# A nanobody against ribosomal protein bL17

## The starting design

The starting design was a nanobody (VHH) seated against the strands and an adjoining loop of large ribosomal subunit protein bL17, from Aster yellows witches'-broom phytoplasma. All structures here were predicted, and every verdict on binding was calculated from them rather than measured.

Target sequence: MPFSKLGRNKSQRRALLRTLMTDLIVQEKIMTTESKAKELQKLADKMVTLSKKNTLHTRRQAKRHLFDEKINDDTTVLQKLFKNISSKYLDRQGGYTRVIKTVPRRGDSAPMAIIAFV

Starting nanobody: QVQLVETGGGLVQPGGSLRLSCTASGFTVSKYFMHWVRQAPGKGLEWLSGILGRPGMTFYADSVKGRFTISRDNAKNTLYLQMNSLQPDDTAVYFCAKHEDEDGYSGMDYWGQGTQVTVSS

Co-folded model of the target and the binder:
Amino acid sequence: MPFSKLGRNKSQRRALLRTLMTDLIVQEKIMTTESKAKELQKLADKMVTLSKKNTLHTRRQAKRHLFDEKINDDTTVLQKLFKNISSKYLDRQGGYTRVIKTVPRRGDSAPMAIIAFV
Amino acid sequence: QVQLVETGGGLVQPGGSLRLSCTASGFTVSKYFMHWVRQAPGKGLEWLSGILGRPGMTFYADSVKGRFTISRDNAKNTLYLQMNSLQPDDTAVYFCAKHEDEDGYSGMDYWGQGTQVTVSS
Repeated sequence: MPFSKLGRNKSQRRALLRTLMTDLIVQEKIMTTESKAKELQKLADKMVTLSKKNTLHTRRQAKRHLFDEKINDDTTVLQKLFKNISSKYLDRQGGYTRVIKTVPRRGDSAPMAIIAFV
Repeated sequence: QVQLVETGGGLVQPGGSLRLSCTASGFTVSKYFMHWVRQAPGKGLEWLSGILGRPGMTFYADSVKGRFTISRDNAKNTLYLQMNSLQPDDTAVYFCAKHEDEDGYSGMDYWGQGTQVTVSS
């Protein structure tokens, strides 16, 4: 390669994806780089699939991929996933999010996209 | 053939408001992810807002959140951008844009000619 690597290591990438997954559950739509949005889409499909099974085991698996913070006094991120988001997709098999390309970010010209629950 | 025509630009004082319109032909606006993008003099493109095919799925850049509102009128096949609390830094050419595909996986392939917005005393 003719240039230095500027990417994140594996541990930092996992932490970033957990943060993005948390934000996606909380906001149901977020904007990030296109590459991160595509990675997050795969994780989100897994997370919704886990939430539809709604067992102690699937809750433990899902918790590994998010930060289970309080959204408000009554609801955590995990609860929103398992109670609210999953109910919208009981009759759907996959394809729970959409990635929409936007324009390059000012500064570094990174390709950007929106990811949102459908 | 796909056509996008922006109107509603003009000269406005700081703190003022404008509503931009984007009239579309050759496709149905409500089926596509539609966007507003601007370009200030000597600068690159800046994405401002987008709207998906159903109500409540709107998106805004932090720089315009709370001041700008994207909407559409399906009967008129027209996209709108309501711009409030305009400041000199909002001076730019404003474009509406659409993807070739309905899902937004392609780039923004179709653009209007743009409408000039100038915010000045």

Residues are numbered sequentially along each chain, not by an antibody scheme.

The nanobody's framework supplied much of the interface. Its W47 lay against target M31, T102 and I114, its V37 and W111 met target V103, and its E46 formed a salt bridge with target R106. Among the binding loops, CDR1 placed F33 on target I100, while CDR2 placed F59 against target K29, I114 and A116. CDR3 made hydrogen bonds to target K101 through H99, G104 and Y105.

Each step applied mutations to the working design, meaning the best nanobody so far, and was judged against it.

## The loops around target K101

Step 1 combined H35Y, G104M and M108Y and was computed to be unfavorable. Binder H35 had only grazed the target, but G104 had shared a backbone hydrogen bond with target K101, and M108 had rested on target T102 and V103. The variant could not be placed reliably, so crowding by the larger side chains was only a possibility.

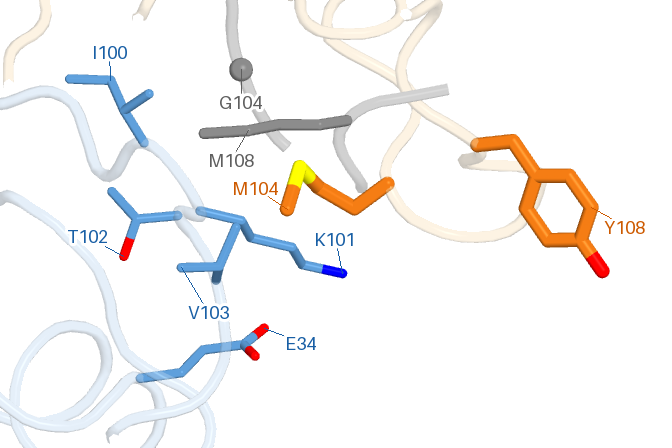
G104M and M108Y overlaid on the earlier pose near target K101, T102 and V103, with old side chains gray, new ones orange and target residues blue. Only one of the repeated predictions is pictured each time, with dashes for its possible hydrogen bonds; the text follows the consensus of the predictions, so the two can differ.

In step 2, R54M and G107Q were also computed to be unfavorable. The original residues had made only glancing contact, with target V118 and K101 respectively. No dependable pose emerged, and those light contacts did not explain the loss.

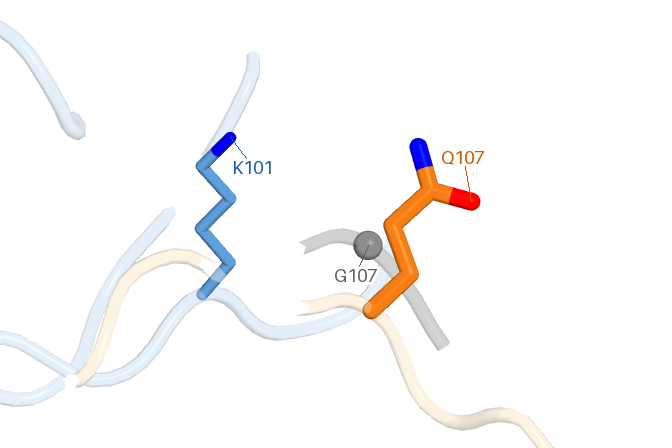
G107Q beside target K101.

The pair H99W and Y105E, in step 3, gave an unfavorable prediction. Binder H99 had leaned on target K101 and hydrogen-bonded to its backbone, while Y105 had bonded to the same residue through its own backbone. Tryptophan may have been too bulky, but the variant's position was too uncertain to tell.

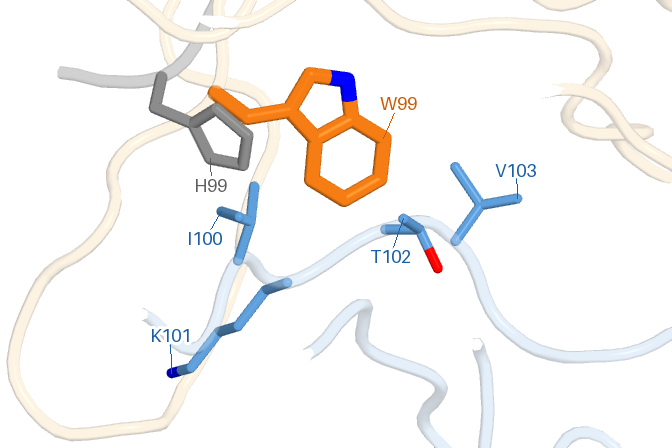
H99W overlaid on the earlier pose near target I100, K101 and T102.

Step 4 introduced H99Q, S106Q and G107W, and the result was computed to be unfavorable. All three sites had bordered target K101, with S106 and G107 just brushing it. Without a trustworthy new pose, no single mutation could be blamed. The starting nanobody remained the working design.

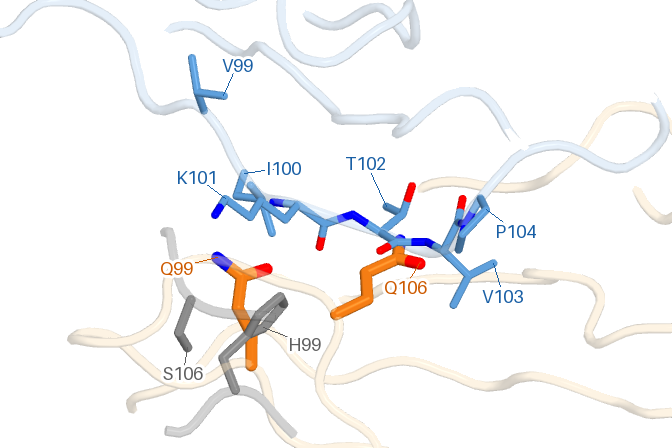
S106Q and H99Q overlaid on the earlier pose along target V99 to P104.

## The strand from target R98 to K101

Step 5 paired L52F with R54D and was computed to be favorable. Binder L52 had scarcely reached target I100, whereas F52 packed against target R98, plausibly because a flat ring suits the broad side chain of arginine. D54 made no lasting contact, though its negative charge may have suited this basic surface. Both mutations were carried forward, despite the loss of binder H99's hydrogen bond and of W111's packing on target V103.

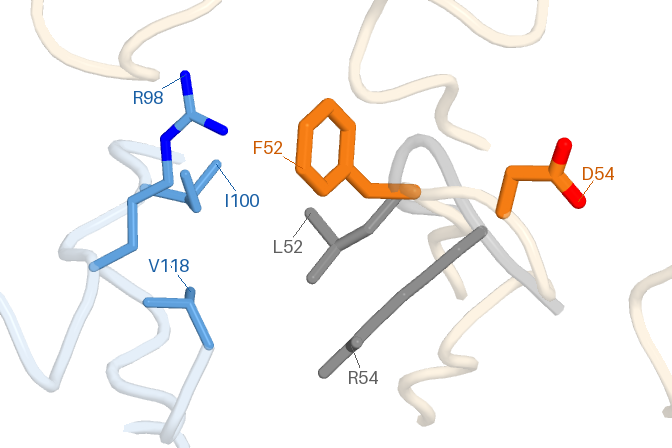
L52F and R54D near target R98, I100 and V118.

Y105D and M108P, in step 6, were computed to be neutral and were not kept. Aspartate, like the tyrosine before it, only skimmed target K38, V99 and K101. Proline gave up methionine's packing on target T102 and V103, perhaps offset as binder H35 settled on target T102 and binder F52 on target I100 and A116.

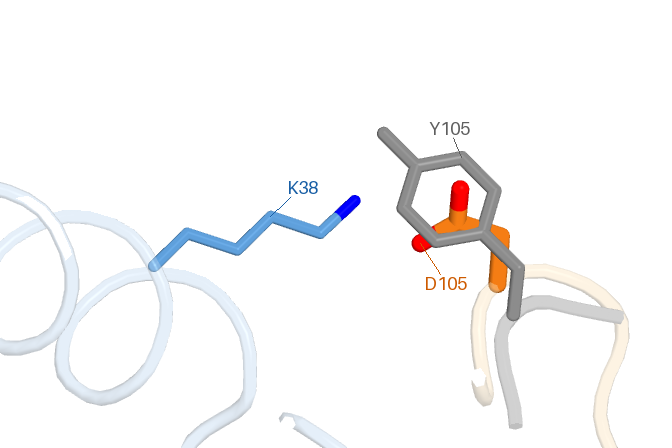
Y105D beside target K38.

Step 7 brought together H99N, S106K and M108P, with a favorable computed result. Each new residue touched target K101 only lightly, and the packing of the old histidine and methionine was lost. The gains lay elsewhere: binder F52 and F59 closed onto target I100, and binder D103 onto target R98. Since proline restricts the backbone, a reshaped CDR3 was one possible cause. All three mutations entered the working design.

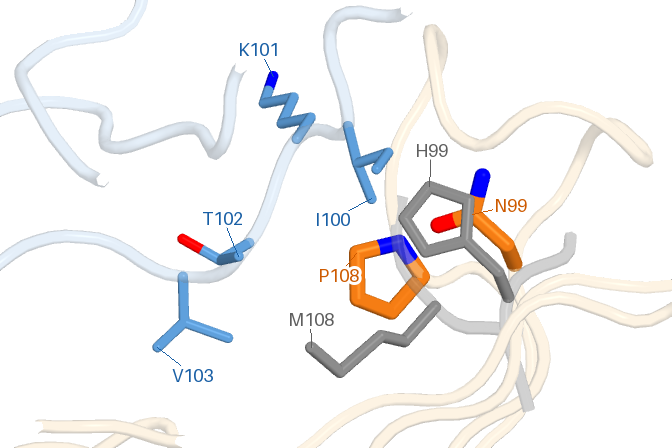
M108P and H99N alongside target I100 to V103.

In step 8, T58R with G104S was computed to be unfavorable. Binder R58 lost the backbone hydrogen bond that threonine had made to target K29, and brought a positive charge near that lysine. S104 still hydrogen-bonded to target K101, but binder D103 lost its packing and salt bridge with target R98, and F59 left target I100. New packing by binder F33, H35 and W47 evidently did not compensate.

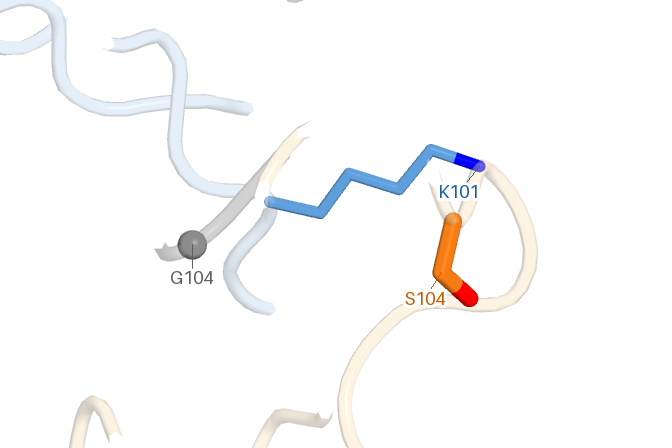
G104S beside target K101, with the old binder overlaid on the new pose.

The prediction for step 9, G104W with K106M, was unfavorable too. Tryptophan lay against target R98 and V99 but lacked glycine's backbone bond to target K101, while position 106 stayed peripheral. Binder F52 and F59 lost their packing on target I100, as did D103 on target R98. The large ring seemed to have gained its contacts at its neighbors' expense.

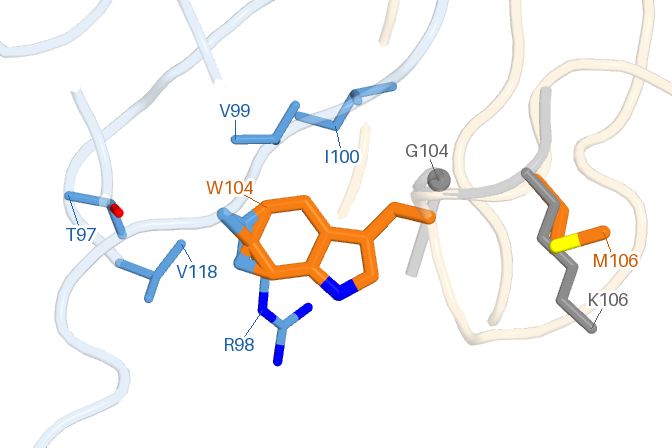
G104W and K106M with target R98, V99 and I100.

## The aromatic contacts near target R98 and I100

Step 10, F52Q with G107E, was computed to be strongly unfavorable. Binder F52 had spanned target R98, I100 and V118, while G107 had sat at the fringe of target K101. No reliable pose was found. Polar glutamine would be a poor substitute for the ring, although replacing a flexible glycine could also have contributed.

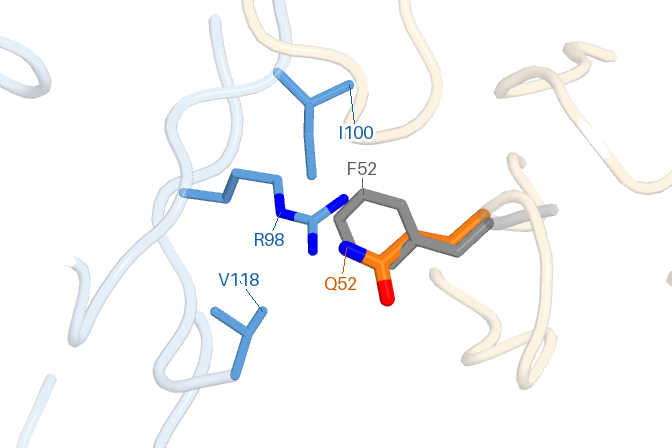
F52Q overlaid on the earlier pose among target R98, I100 and V118.

H35D, M57L and Y105V made up step 11, which was likewise predicted to be highly unfavorable. Binder H35 and M57 had been marginal contacts, whereas Y105 had by now packed against target R98 and V99. The variant had no convincing placement. Shortening the tyrosine or putting a charge near target I100 might each have been costly.

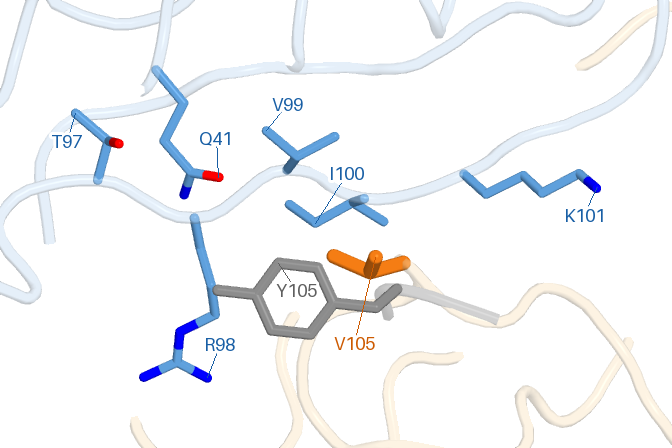
Y105V overlaid on the earlier pose near target Q41, R98 and V99.

Step 12 made F52Y and Y105K and left the prediction essentially unchanged. Binder Y52 stayed against target R98 and added a hydrogen bond, but no longer packed on target I100 or V118. K105 lost tyrosine's packing, and binder D103 lost its salt bridge to target R98, while P108 gained packing on target T102. Gains and losses apparently balanced, and the working design stood.

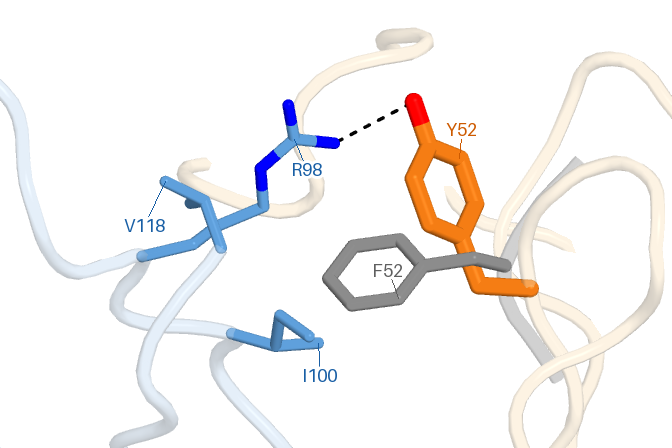
F52Y near target R98, I100 and V118.

For step 13, F59A and G104A, the computed outcome was sharply unfavorable. Binder F59 had covered target K29, I100, I114 and A116, a mostly nonpolar patch too wide for alanine. G104 had supplied the backbone bond to target K101. With no credible new pose, the two effects could not be separated.

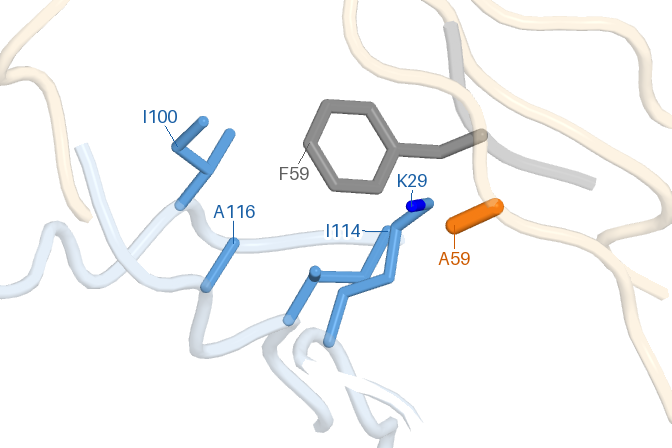
F59A with target K29, I100, I114 and A116.

## The basic surface around target K29, K38 and R98

Step 14 joined P55G to Y105E and was computed to be favorable. Position 55 had no stable target contact before or after, and E105 exchanged tyrosine's packing for faint contact with target V99 and K101. The contacts did not explain the gain, though a freer CDR2 or general attraction to the basic target might have helped. Both mutations were retained, including the Y105E that had fared poorly alongside H99W in step 3.

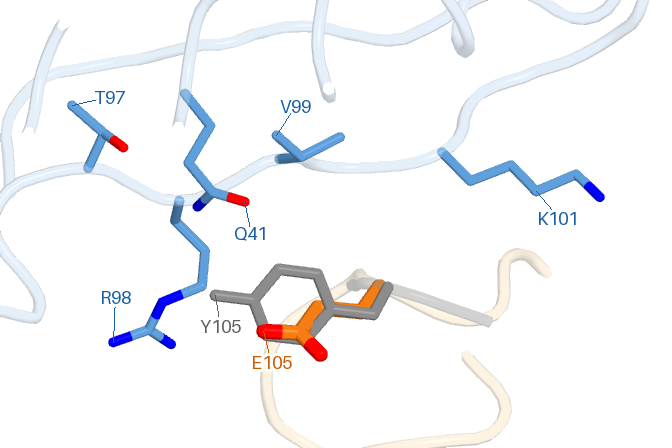
Y105E near target R98, V99 and K101.

In step 15, F52Y, D54S and E105K were computed to be very unfavorable. Binder Y52 hydrogen-bonded to target R98 and stayed on target I100 but left V118, while binder D103 lost its packing on target R98. Contacts at positions 54 and 105 did not change. Removing two acids and adding a lysine may have mattered more than these modest shifts, given the target's positive charge.

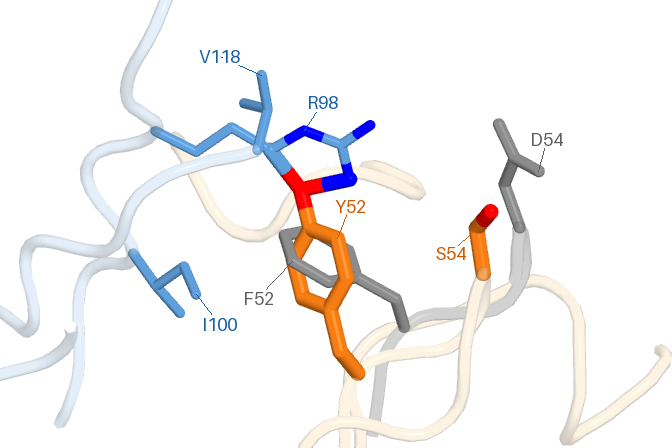
F52Y and D54S near target R98, I100 and V118.

T58E and P108N, in step 16, produced a strongly unfavorable prediction. Binder T58 had made a backbone hydrogen bond to target K29, and P108 had lightly met target K101 and T102. The new pose was unresolved. Proline's rigidity or threonine's preference for strands may have been missed, and an added acid was evidently no guarantee of improvement.

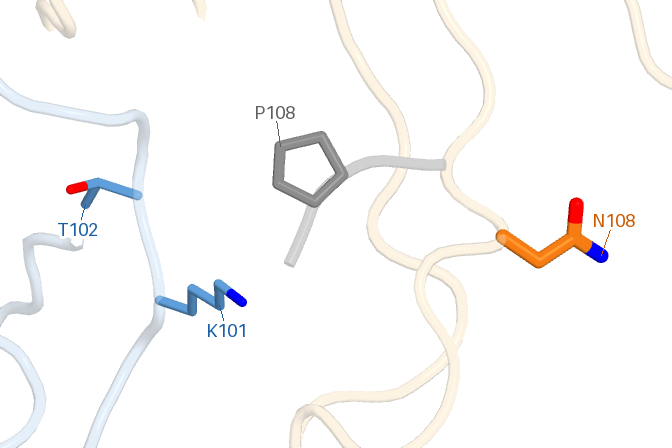
P108N overlaid on the earlier pose beside target K101 and T102.

Step 17 combined F59S, D103F and G104F and was computed to be markedly unfavorable. Serine barely reached target K29 and I114, where the ring had packed. F103 lost aspartate's salt bridge to target R98, and F104 lost glycine's backbone bond to target K101. New packing by binder F52 on target A116 and M57 on target K29 did not prevent a large decline.

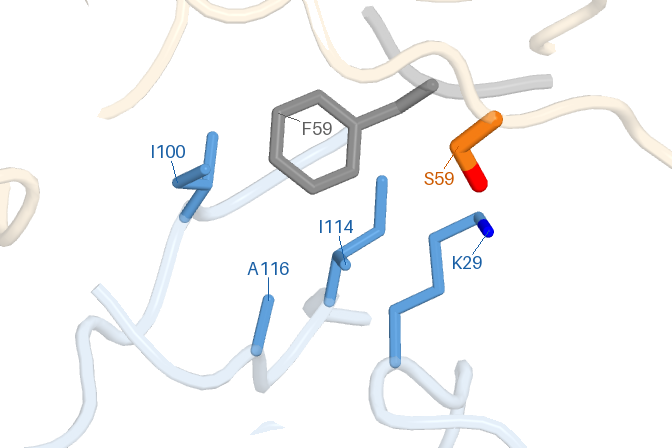
F59S facing target K29, I100, I114 and A116.

Step 18, E102R with E105D, was computed to be favorable, and both mutations were kept. Position 102 remained without steady contact. Where E105 had only skirted the surface, the shorter D105 packed against target K38 and V99 and formed a salt bridge with that lysine. Binder F59 shifted from target I100 and A116 to I30 and M31, and F52 left target V118. The salt bridge was a plausible source of the gain, although its effect was not isolated.

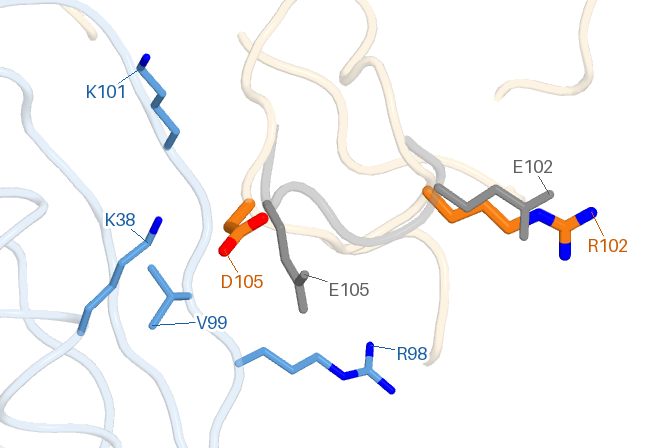
E105D and E102R with target K38, R98, V99 and K101.

## The whole interface

The best design carried L52F, R54D, P55G, H99N, E102R, Y105D, S106K and M108P. It was computed to be far more favorable than the start, with moderate confidence in its modelled interface.

Final nanobody: QVQLVETGGGLVQPGGSLRLSCTASGFTVSKYFMHWVRQAPGKGLEWLSGIFGDGGMTFYADSVKGRFTISRDNAKNTLYLQMNSLQPDDTAVYFCAKNEDRDGDKGPDYWGQGTQVTVSS

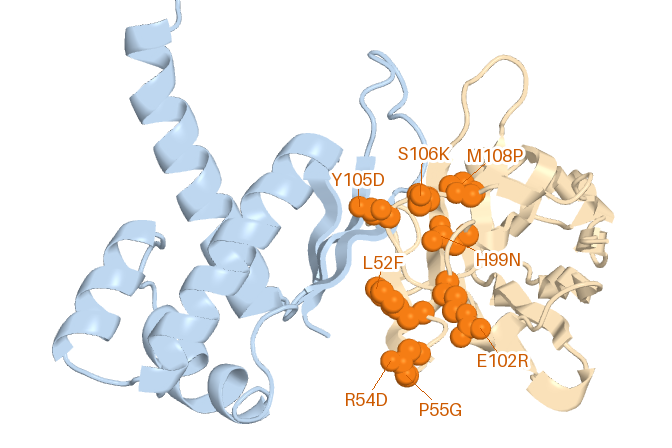
The final complex, with the target pale blue, the binder pale orange and side chains that differ from the start as orange spheres.

The predictions favor a binder that covers this target's strands with aromatic side chains: F33 on target I100, F52 on target R98, I100 and A116, and W47 and F59 around target M31 and I114. Nonpolar framework residues V37, L45 and W111 surround target V103, and the backbone of binder T58 bonds to target K29. Acids complete the interface where they meet a basic partner, with binder E46, D103 and D105 paired to target R106, R98 and K38 respectively. F33 and the framework positions were never varied, so their roles rest on modelled contacts alone.

The predictions argue against small or polar replacements for the rings at binder positions 52 and 59, and against trading away the acids at 54, 103 and 105. Every variant that replaced binder T58, G104 or G107 was also unfavorable. Because mutations always came in groups, these preferences are inferences. Together they favor broad aromatic packing, well-placed negative charges and a CDR3 that keeps its glycines beside target K101.